# Designing a minibinder for a YbjN domain-containing protein

The target is a YbjN domain-containing protein from a Chloroflexota bacterium.

Target sequence: MFANNSFEKRVKELANRSGLKLAEVSASRAKLLFTIGGHTQPLWILPYGTVWEFSCPSIVAVENTAELPQPLLVSVLQINATNKRGFWCLEKLGGKEVLEYMHNVPESLLTPDEFERICRSTVSEVEAFEQACLSLVRQLA

Starting binder sequence: DPVVDLFAKALEVLKNGKYDPVVIIALLLLLTRMKDEDDPEVKALYEELREIIRKADDPEEMVEELEEAMKRFRKRRR

Structure prediction before any mutation:
């Protein structure tokens, strides 16, 4: 039976060949969980046609974008100009505006090695950012 | 008040760090902690600092206004 090159089948194949475990998978999304530094970072994968979104939300979540100061937003946009593979963005998730790191990749370009690299780099970017923030607060105490 | 003192220290780091987004996020995290305090004067400070940050379109003016708010808070508490 040839009827289905669905996202679910493809993401399971890539994850299996990459040695990555899916925590959740359906026709419309997948979730991986990474344990880094004693806590868990989720990675979401969503298909938008032939382009897949890989995204990791950060701890920065606000009710309204007005709560985020303009200098922060400017700095984030400037960082995006130097990033080579992914970018910071704001997305409304669960009724809140969440700062997240994202890659958007044509699924036809994904090999198991590239799939793993994107998943890990997306999570690592958010983890490094969050650890830098938390370390600063700890150092000030 | 420990969280207010931490916010003041983070504000000094922001001035020296050329508005590093890591420091800005640290300030926002400290504001969240300040919001949870039971002290009504600290809650009033939180609202004042939040409004300054929300309206900011110039980082130098933002820092100056935040420092003035912290100074006014200190004078009220002696």
């Amino acid at each position: 039976m040839f009827a289905n090159n669905s996202f679910e089948k493809r993401v399971k194949e890539l994850a299996n060949r990459s040695g990555l475990k899916l925590a959740e998978v359906s026709a419309s999304r997948a979730k991986l969980l990474f344990t880094i530094g004693g806590h868990t970072q989720p990675l979401w994968i969503l298909p938008y046609g032939t382009v897949w979104e890989f995204s990791c939300p950060s701890i920065v979540a606000v009710e309204n974008t007005a709560e985020l100061p303009q200098p922060l937003l400017v700095s984030v946009l400037q960082i995006n100009a130097t990033n080579k593979r992914g970018f910071w963005c704001l997305e409304k998730l669960g009724g809140k505006e969440v700062l997240e790191y994202m890659h958007n990749v044509p699924e036809s370009l994904l090999t198991p090695d590239e799939f793993e690299r994107i998943c890990r780099s997306t999570v690592s970017e958010v983890e490094a950012f969050e650890q830098a923030c938390l370390s600063l607060v700890r150092q000030l105490a | 008040d420990p969280v207010v003192d931490l916010f003041a220290k983070a504000l000094e780091v922001l001035k020296n760090g050329k508005y590093d987004p890591v420091v800005i996020i640290a300030l926002l995290l400290l504001l969240t902690r300040m919001k949870d305090e039971d002290d009504p004067e600290v809650k009033a400070l939180y609202e004042e600092l939040r409004e300054i940050i929300r309206k900011a379109d110039d980082p130098e003016e933002m820092v100056e206004e935040l420092e003035e708010a912290m100074k006014r808070f200190r004078k009220r508490r002696r």

Every structure and effect on binding here is a computed prediction, not a measurement.

## Trial 1

Problem: What happens if the binder's Arg50, in helix 3, changes to Lys?

Solution: The variant performs about the same in silico and is not kept. Arg50 only grazes the target's Glu67, and lysine, also positive but shorter, makes no lasting contact. So faint a contact probably leaves little to lose.

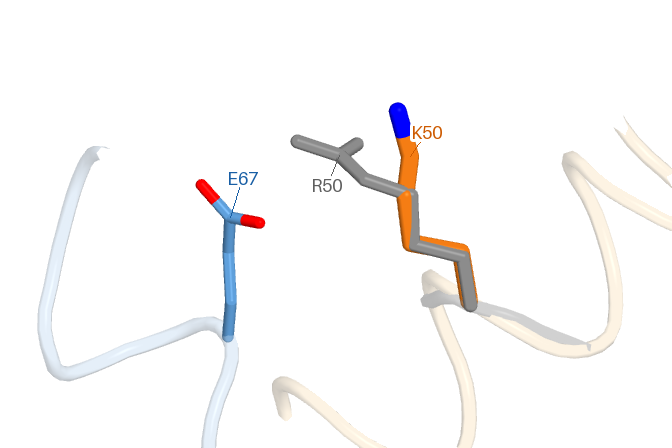
Arg50 to Lys beside the target's Glu67, with the old side chain in gray, the new one in orange and target residues in blue. Dashes in these pictures mark polar contacts in a single prediction; only those that persist from model to model count as bonds in the text.

## Trial 2

Problem: How does changing Leu6 to His, in the binder's first helix, affect the design?

Solution: It outperforms the starting design in silico and becomes the best design so far. Histidine rests against the target's Leu140 and Ala141, as leucine did, while the binder's Leu29 gains a contact with the target's Val137. A more polar ring may suit the end of the target chain, though the unchanged partners leave the cause unclear.

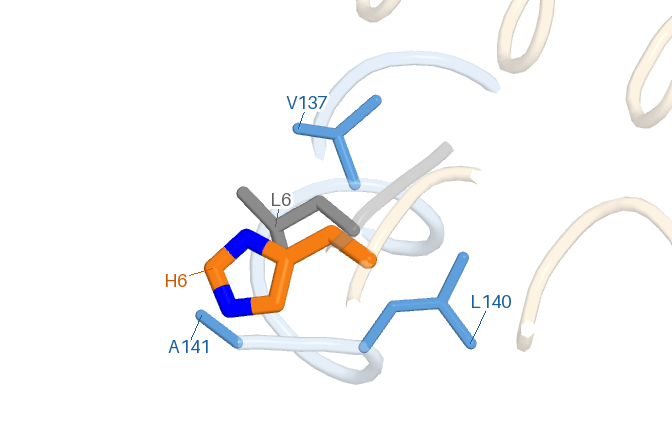
Leu6 to His, with the target's Val137, Leu140 and Ala141.

## Trial 3

Problem: In the binder's helix 3, what comes of changing Ile53 to Leu?

Solution: Leu53 outperforms isoleucine in silico and is carried forward. Both lie against the target's Pro69, but the binder's Arg54 now forms a salt bridge with the target's Glu67, and the binder's Ala56 meets the target's Pro71. Leucine branches farther from the backbone and suits helices better, which may help seat this stretch against the target loop.

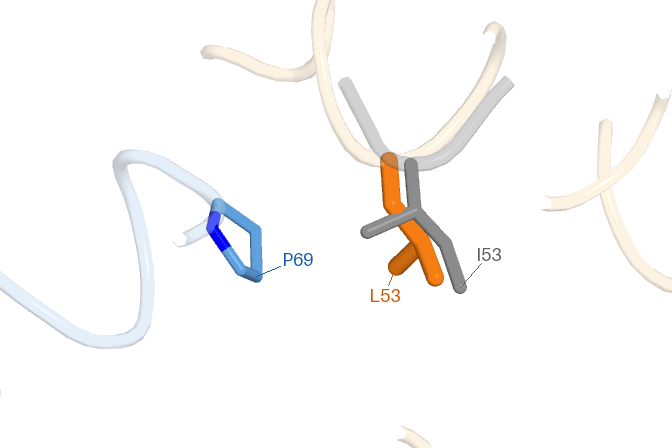
Ile53 to Leu, with the target's Pro69.

## Trial 4

Problem: How does the binder respond to Leu28 to Tyr, in helix 2?

Solution: It underperforms in silico by a wide margin, so Leu28 stays. Leucine sits against the target's Pro69, whereas the tyrosine variant cannot be placed reliably on the target. A large, rigid ring with a polar tip may not fit beside this loop.

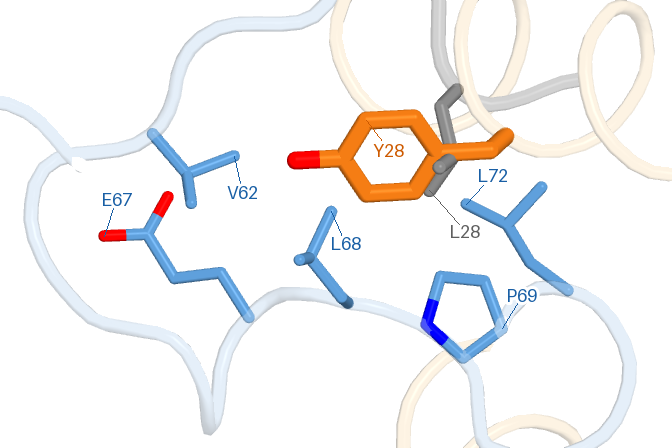
Leu28 to Tyr, with the target's Val62, Glu67, Leu68, Pro69 and Leu72.

## Trial 5

Problem: What does reversing a charge in the binder's helix 1, Lys9 to Asp, do?

Solution: Asp9 underperforms in silico and is dropped. Both residues touch the target's Leu140, so the contacts alone do not explain this. Lysine's long carbon chain may cover the leucine better, and a negative charge may be unwelcome near the target's C-terminus.

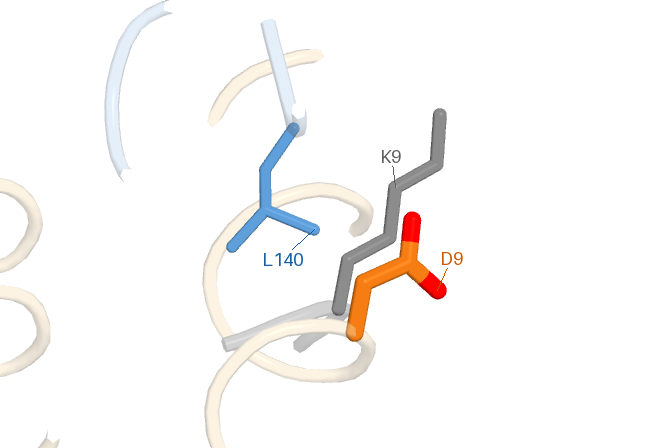
Lys9 to Asp, with the target's Leu140.

## Trial 6

Problem: Back in the binder's helix 3, what follows from Leu53 to Gly?

Solution: The variant severely underperforms the best design so far in silico, and leucine remains. Leu53 covers the target's Pro69, while with glycine the position of the whole binder becomes uncertain. Removing the side chain probably costs both hydrophobic contact and helix stability.

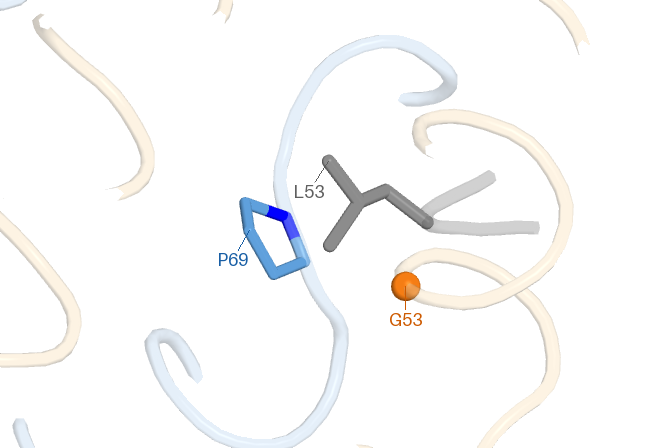
Leu53 to Gly, with the target's Pro69.

## Trial 7

Problem: How does the design fare with Leu30 to Arg, in the binder's helix 2?

Solution: In silico it underperforms heavily and is set aside. Leu30 only brushes the target's Val137, yet arginine leaves no dependable binding arrangement. A long, charged side chain may clash with this hydrophobic surface or disturb the binder's own packing.

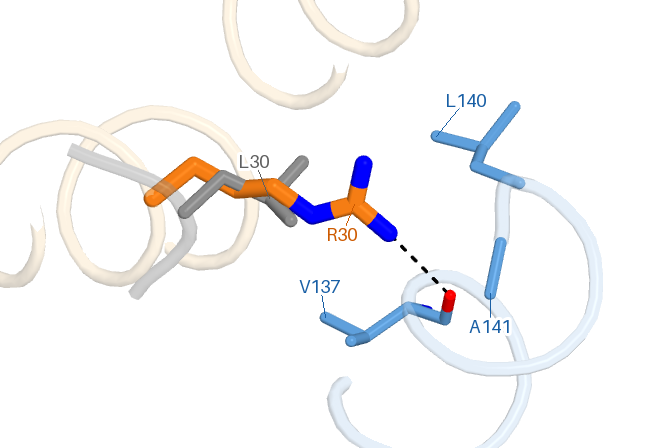
Leu30 to Arg, with the target's Val137, Leu140 and Ala141.

## Trial 8

Problem: One turn along the same helix, what is the effect of Arg33 to Asn?

Solution: The two designs are about level in silico, and Arg33 stays. Arginine makes a glancing contact with the target's Val137, and the shorter asparagine holds none consistently. This position probably lies at the rim of the interface.

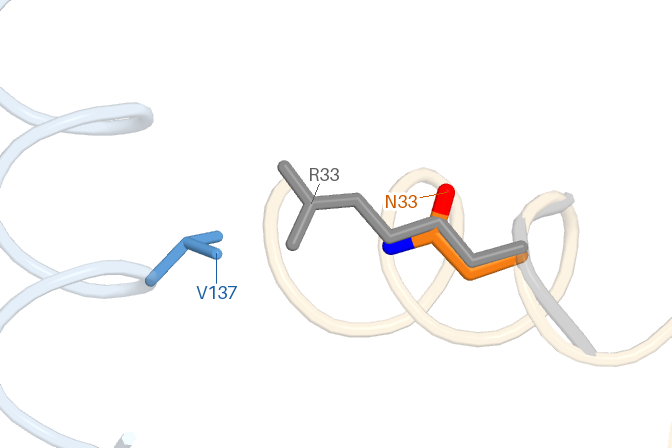
Arg33 to Asn, with the target's Val137.

## Trial 9

Problem: What happens when Ala56, in the binder loop after helix 3, changes to His?

Solution: His56 underperforms alanine in silico and is not kept. Alanine nestles against the target's Pro71, whereas histidine only skims Gln70 and Pro71. The binder's Asp57 gains a contact with Gln70, but the bulky ring may keep the loop from lying close.

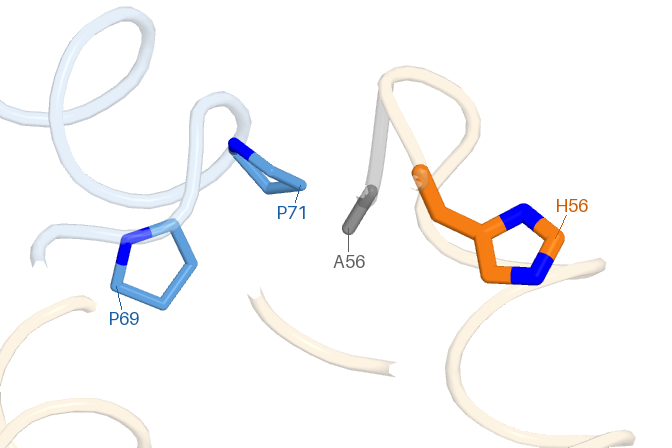
Ala56 to His, with the target's Pro69 and Pro71.

## Trial 10

Problem: In the binder's helix 2, how does Leu29 to Ile turn out?

Solution: This change outperforms the best design so far in silico and is carried forward. Either side chain presses on the target's Val137, so no new partner accounts for the gain. Isoleucine, equally hydrophobic but branched nearer the backbone, may match the surface more closely.

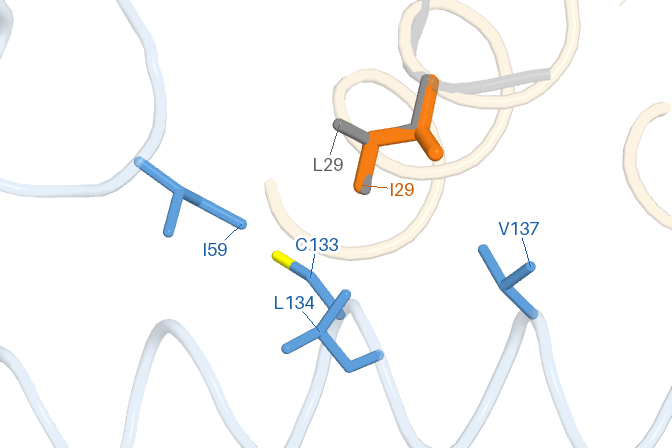
Leu29 to Ile, with the target's Ile59, Cys133, Leu134 and Val137.

## Trial 11

Problem: What comes of changing Pro59 to Lys, in the binder's helix 4?

Solution: The lysine variant underperforms in silico, so proline stays. Both touch the target's Pro71, leaving the cause open. Proline's rigid ring may brace the start of the helix and meet Pro71 more neatly than a flexible chain.

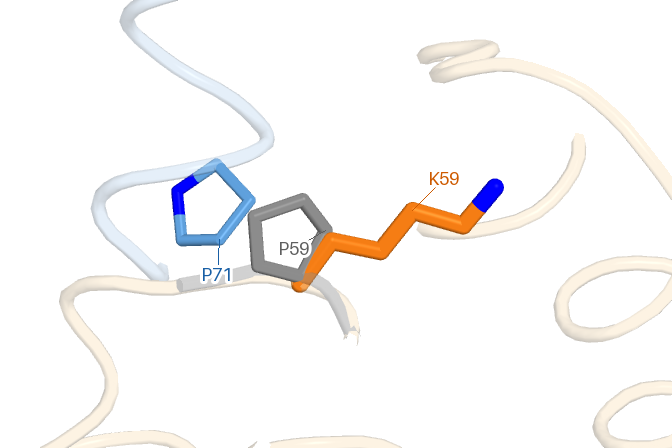
Pro59 to Lys, with the target's Pro71.

## Trial 12

Problem: What do Pro21 to Ala and Ile25 to Val, both in the binder's helix 2, do together?

Solution: The pair outperforms the best design so far in silico, and both changes are kept. Pro21 leaned on the target's Ser75, while Ala21 hydrogen-bonds to it through the backbone, perhaps using the amide hydrogen that proline lacks. The smaller Val25 retains isoleucine's contacts with the target's Val60, Leu72, Phe129 and Cys133. The binder's Arg54 also settles against the target's Glu67. Neither change can be credited alone.

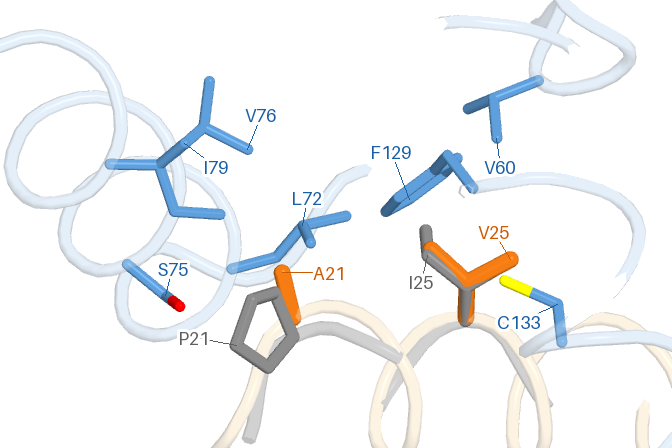
Pro21 to Ala and Ile25 to Val, with the target's Val60, Leu72, Ser75, Val76, Ile79, Phe129 and Cys133.

## Trial 13

Problem: How does the binder fare with Arg54 to Met in helix 3 plus Pro59 to Val in helix 4?

Solution: It underperforms sharply in silico, and neither change is kept. Met54 still touches the target's Ala66 and Glu67 but cannot form arginine's salt bridge, while Val59 meets the target's Pro71 as proline did.

Elsewhere, the binder's Arg50 loses the salt bridge it has by now formed with Glu67, and its Ala56 leaves Pro71. The binder's Ala21 and Ile24 gain contacts with the target's Phe129 and Pro69, respectively. Lost charge pairing plausibly contributes, but this trial cannot divide the blame.

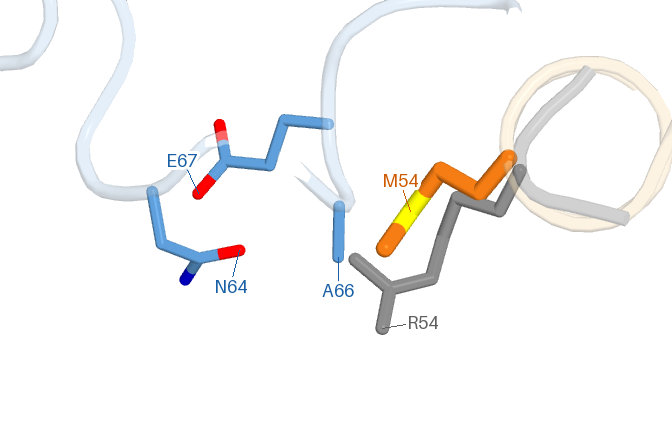
Arg54 to Met, with the target's Asn64, Ala66 and Glu67.

## Trial 14

Problem: What results from combining Val23 to Ile and Leu28 to Ala in the binder's helix 2?

Solution: In silico the combination falls far short, underperforming the best design so far, and is dropped. Val23 lay against the target's Leu136 and Leu28 against its Pro69, but the variant has no trustworthy placement. Alanine may leave a gap, isoleucine may crowd its site, or both.

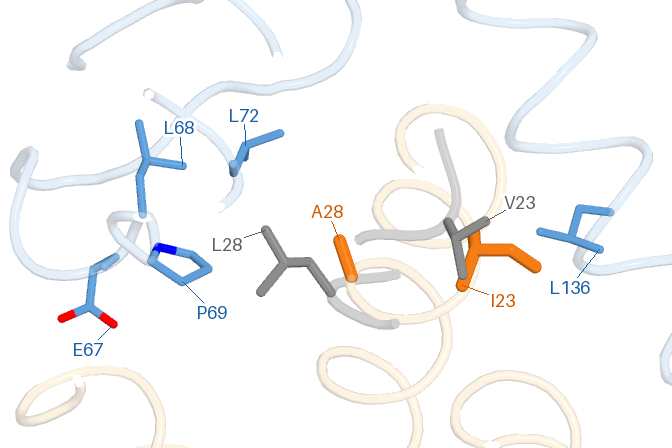
Val23 to Ile and Leu28 to Ala, overlaid on the earlier design's pose, with the target's Glu67, Leu68, Pro69, Leu72 and Leu136.

## Trial 15

Problem: What does the binder's Arg54 to Met do on its own?

Solution: It underperforms in silico, though less than when paired with Val59, and arginine stays. Methionine keeps the contact with the target's Ala66 but loses Glu67, and the binder's Arg50 loses its salt bridge too. This supports a role for positive charge here, and suggests that Val59 deepened the loss in trial 13.

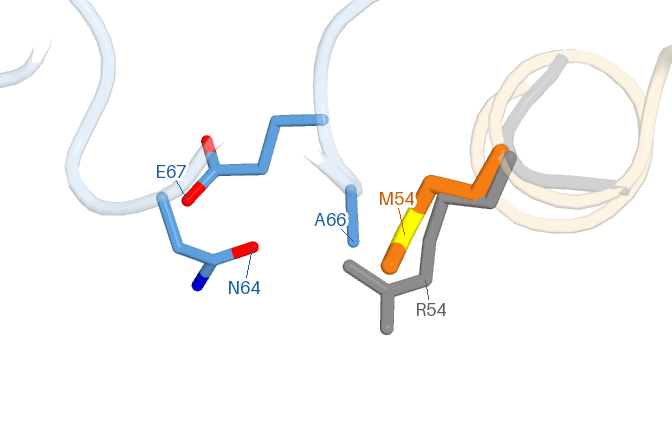
Arg54 to Met, with the target's Asn64, Ala66 and Glu67.

## Trial 16

Problem: What happens with Val23 to Pro in the binder's helix 2 and Met62 to Leu in its helix 4?

Solution: Together they underperform in silico and are not kept. Firm contacts become faint, at position 23 with the target's Leu136 and at position 62 with its Pro71. The binder's Val13 picks up Leu136, while its Ala56 loses Pro71. Proline may distort the helix and leucine may lack methionine's reach, but their effects cannot be separated.

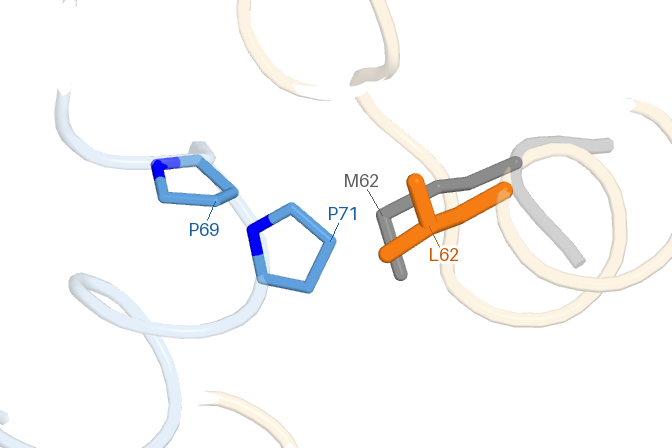
Met62 to Leu, with the target's Pro69 and Pro71.

## What this target wants from a binder

The best design comes from trial 12 and carries Leu6 to His, Pro21 to Ala, Ile25 to Val, Leu29 to Ile and Ile53 to Leu. It far outperforms the starting design in silico, with a confidently predicted interface.

Final binder sequence: DPVVDHFAKALEVLKNGKYDAVVIVALLILLTRMKDEDDPEVKALYEELREILRKADDPEEMVEELEEAMKRFRKRRR

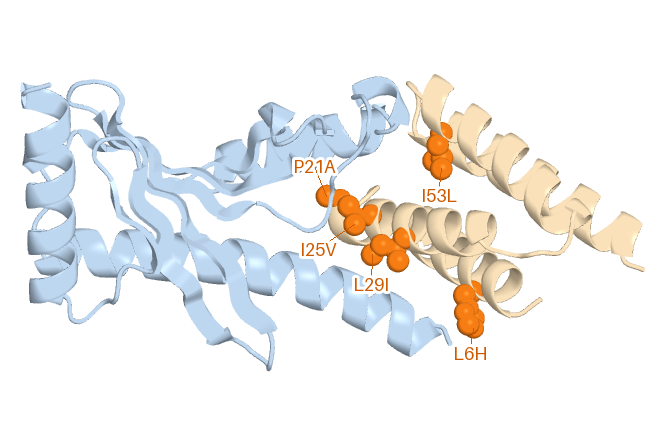
The final complex, with the target in pale blue, the binder in pale orange and the side chains that differ from the start as orange spheres.

The predictions favor a binder whose helix 2 presents small to medium hydrophobic side chains. Its Val22 and Val25 meet the target surface around Phe129 and Cys133, Val23 and Ala26 cover Leu136, Ile29 and Leu30 cover Val137, and Ile24 lies on Pro71 and Leu72. The binder's Ala21 adds a backbone hydrogen bond to the target's Ser75.

Around the target's Pro69, the predictions favor leucines at binder positions 28 and 53, and against its Pro71, the binder's Ala56, Pro59 and Met62. The target's Glu67 pairs with the binder's Arg50 and Arg54, with the clearer evidence for positive charge at 54. At the target's Leu140, the favored binder residues are His6 and Lys9.

The predictions most strongly disfavor tyrosine at binder position 28, arginine at 30 and glycine at 53. They also argue against aspartate at 9, methionine at 54, histidine at 56 and lysine at 59.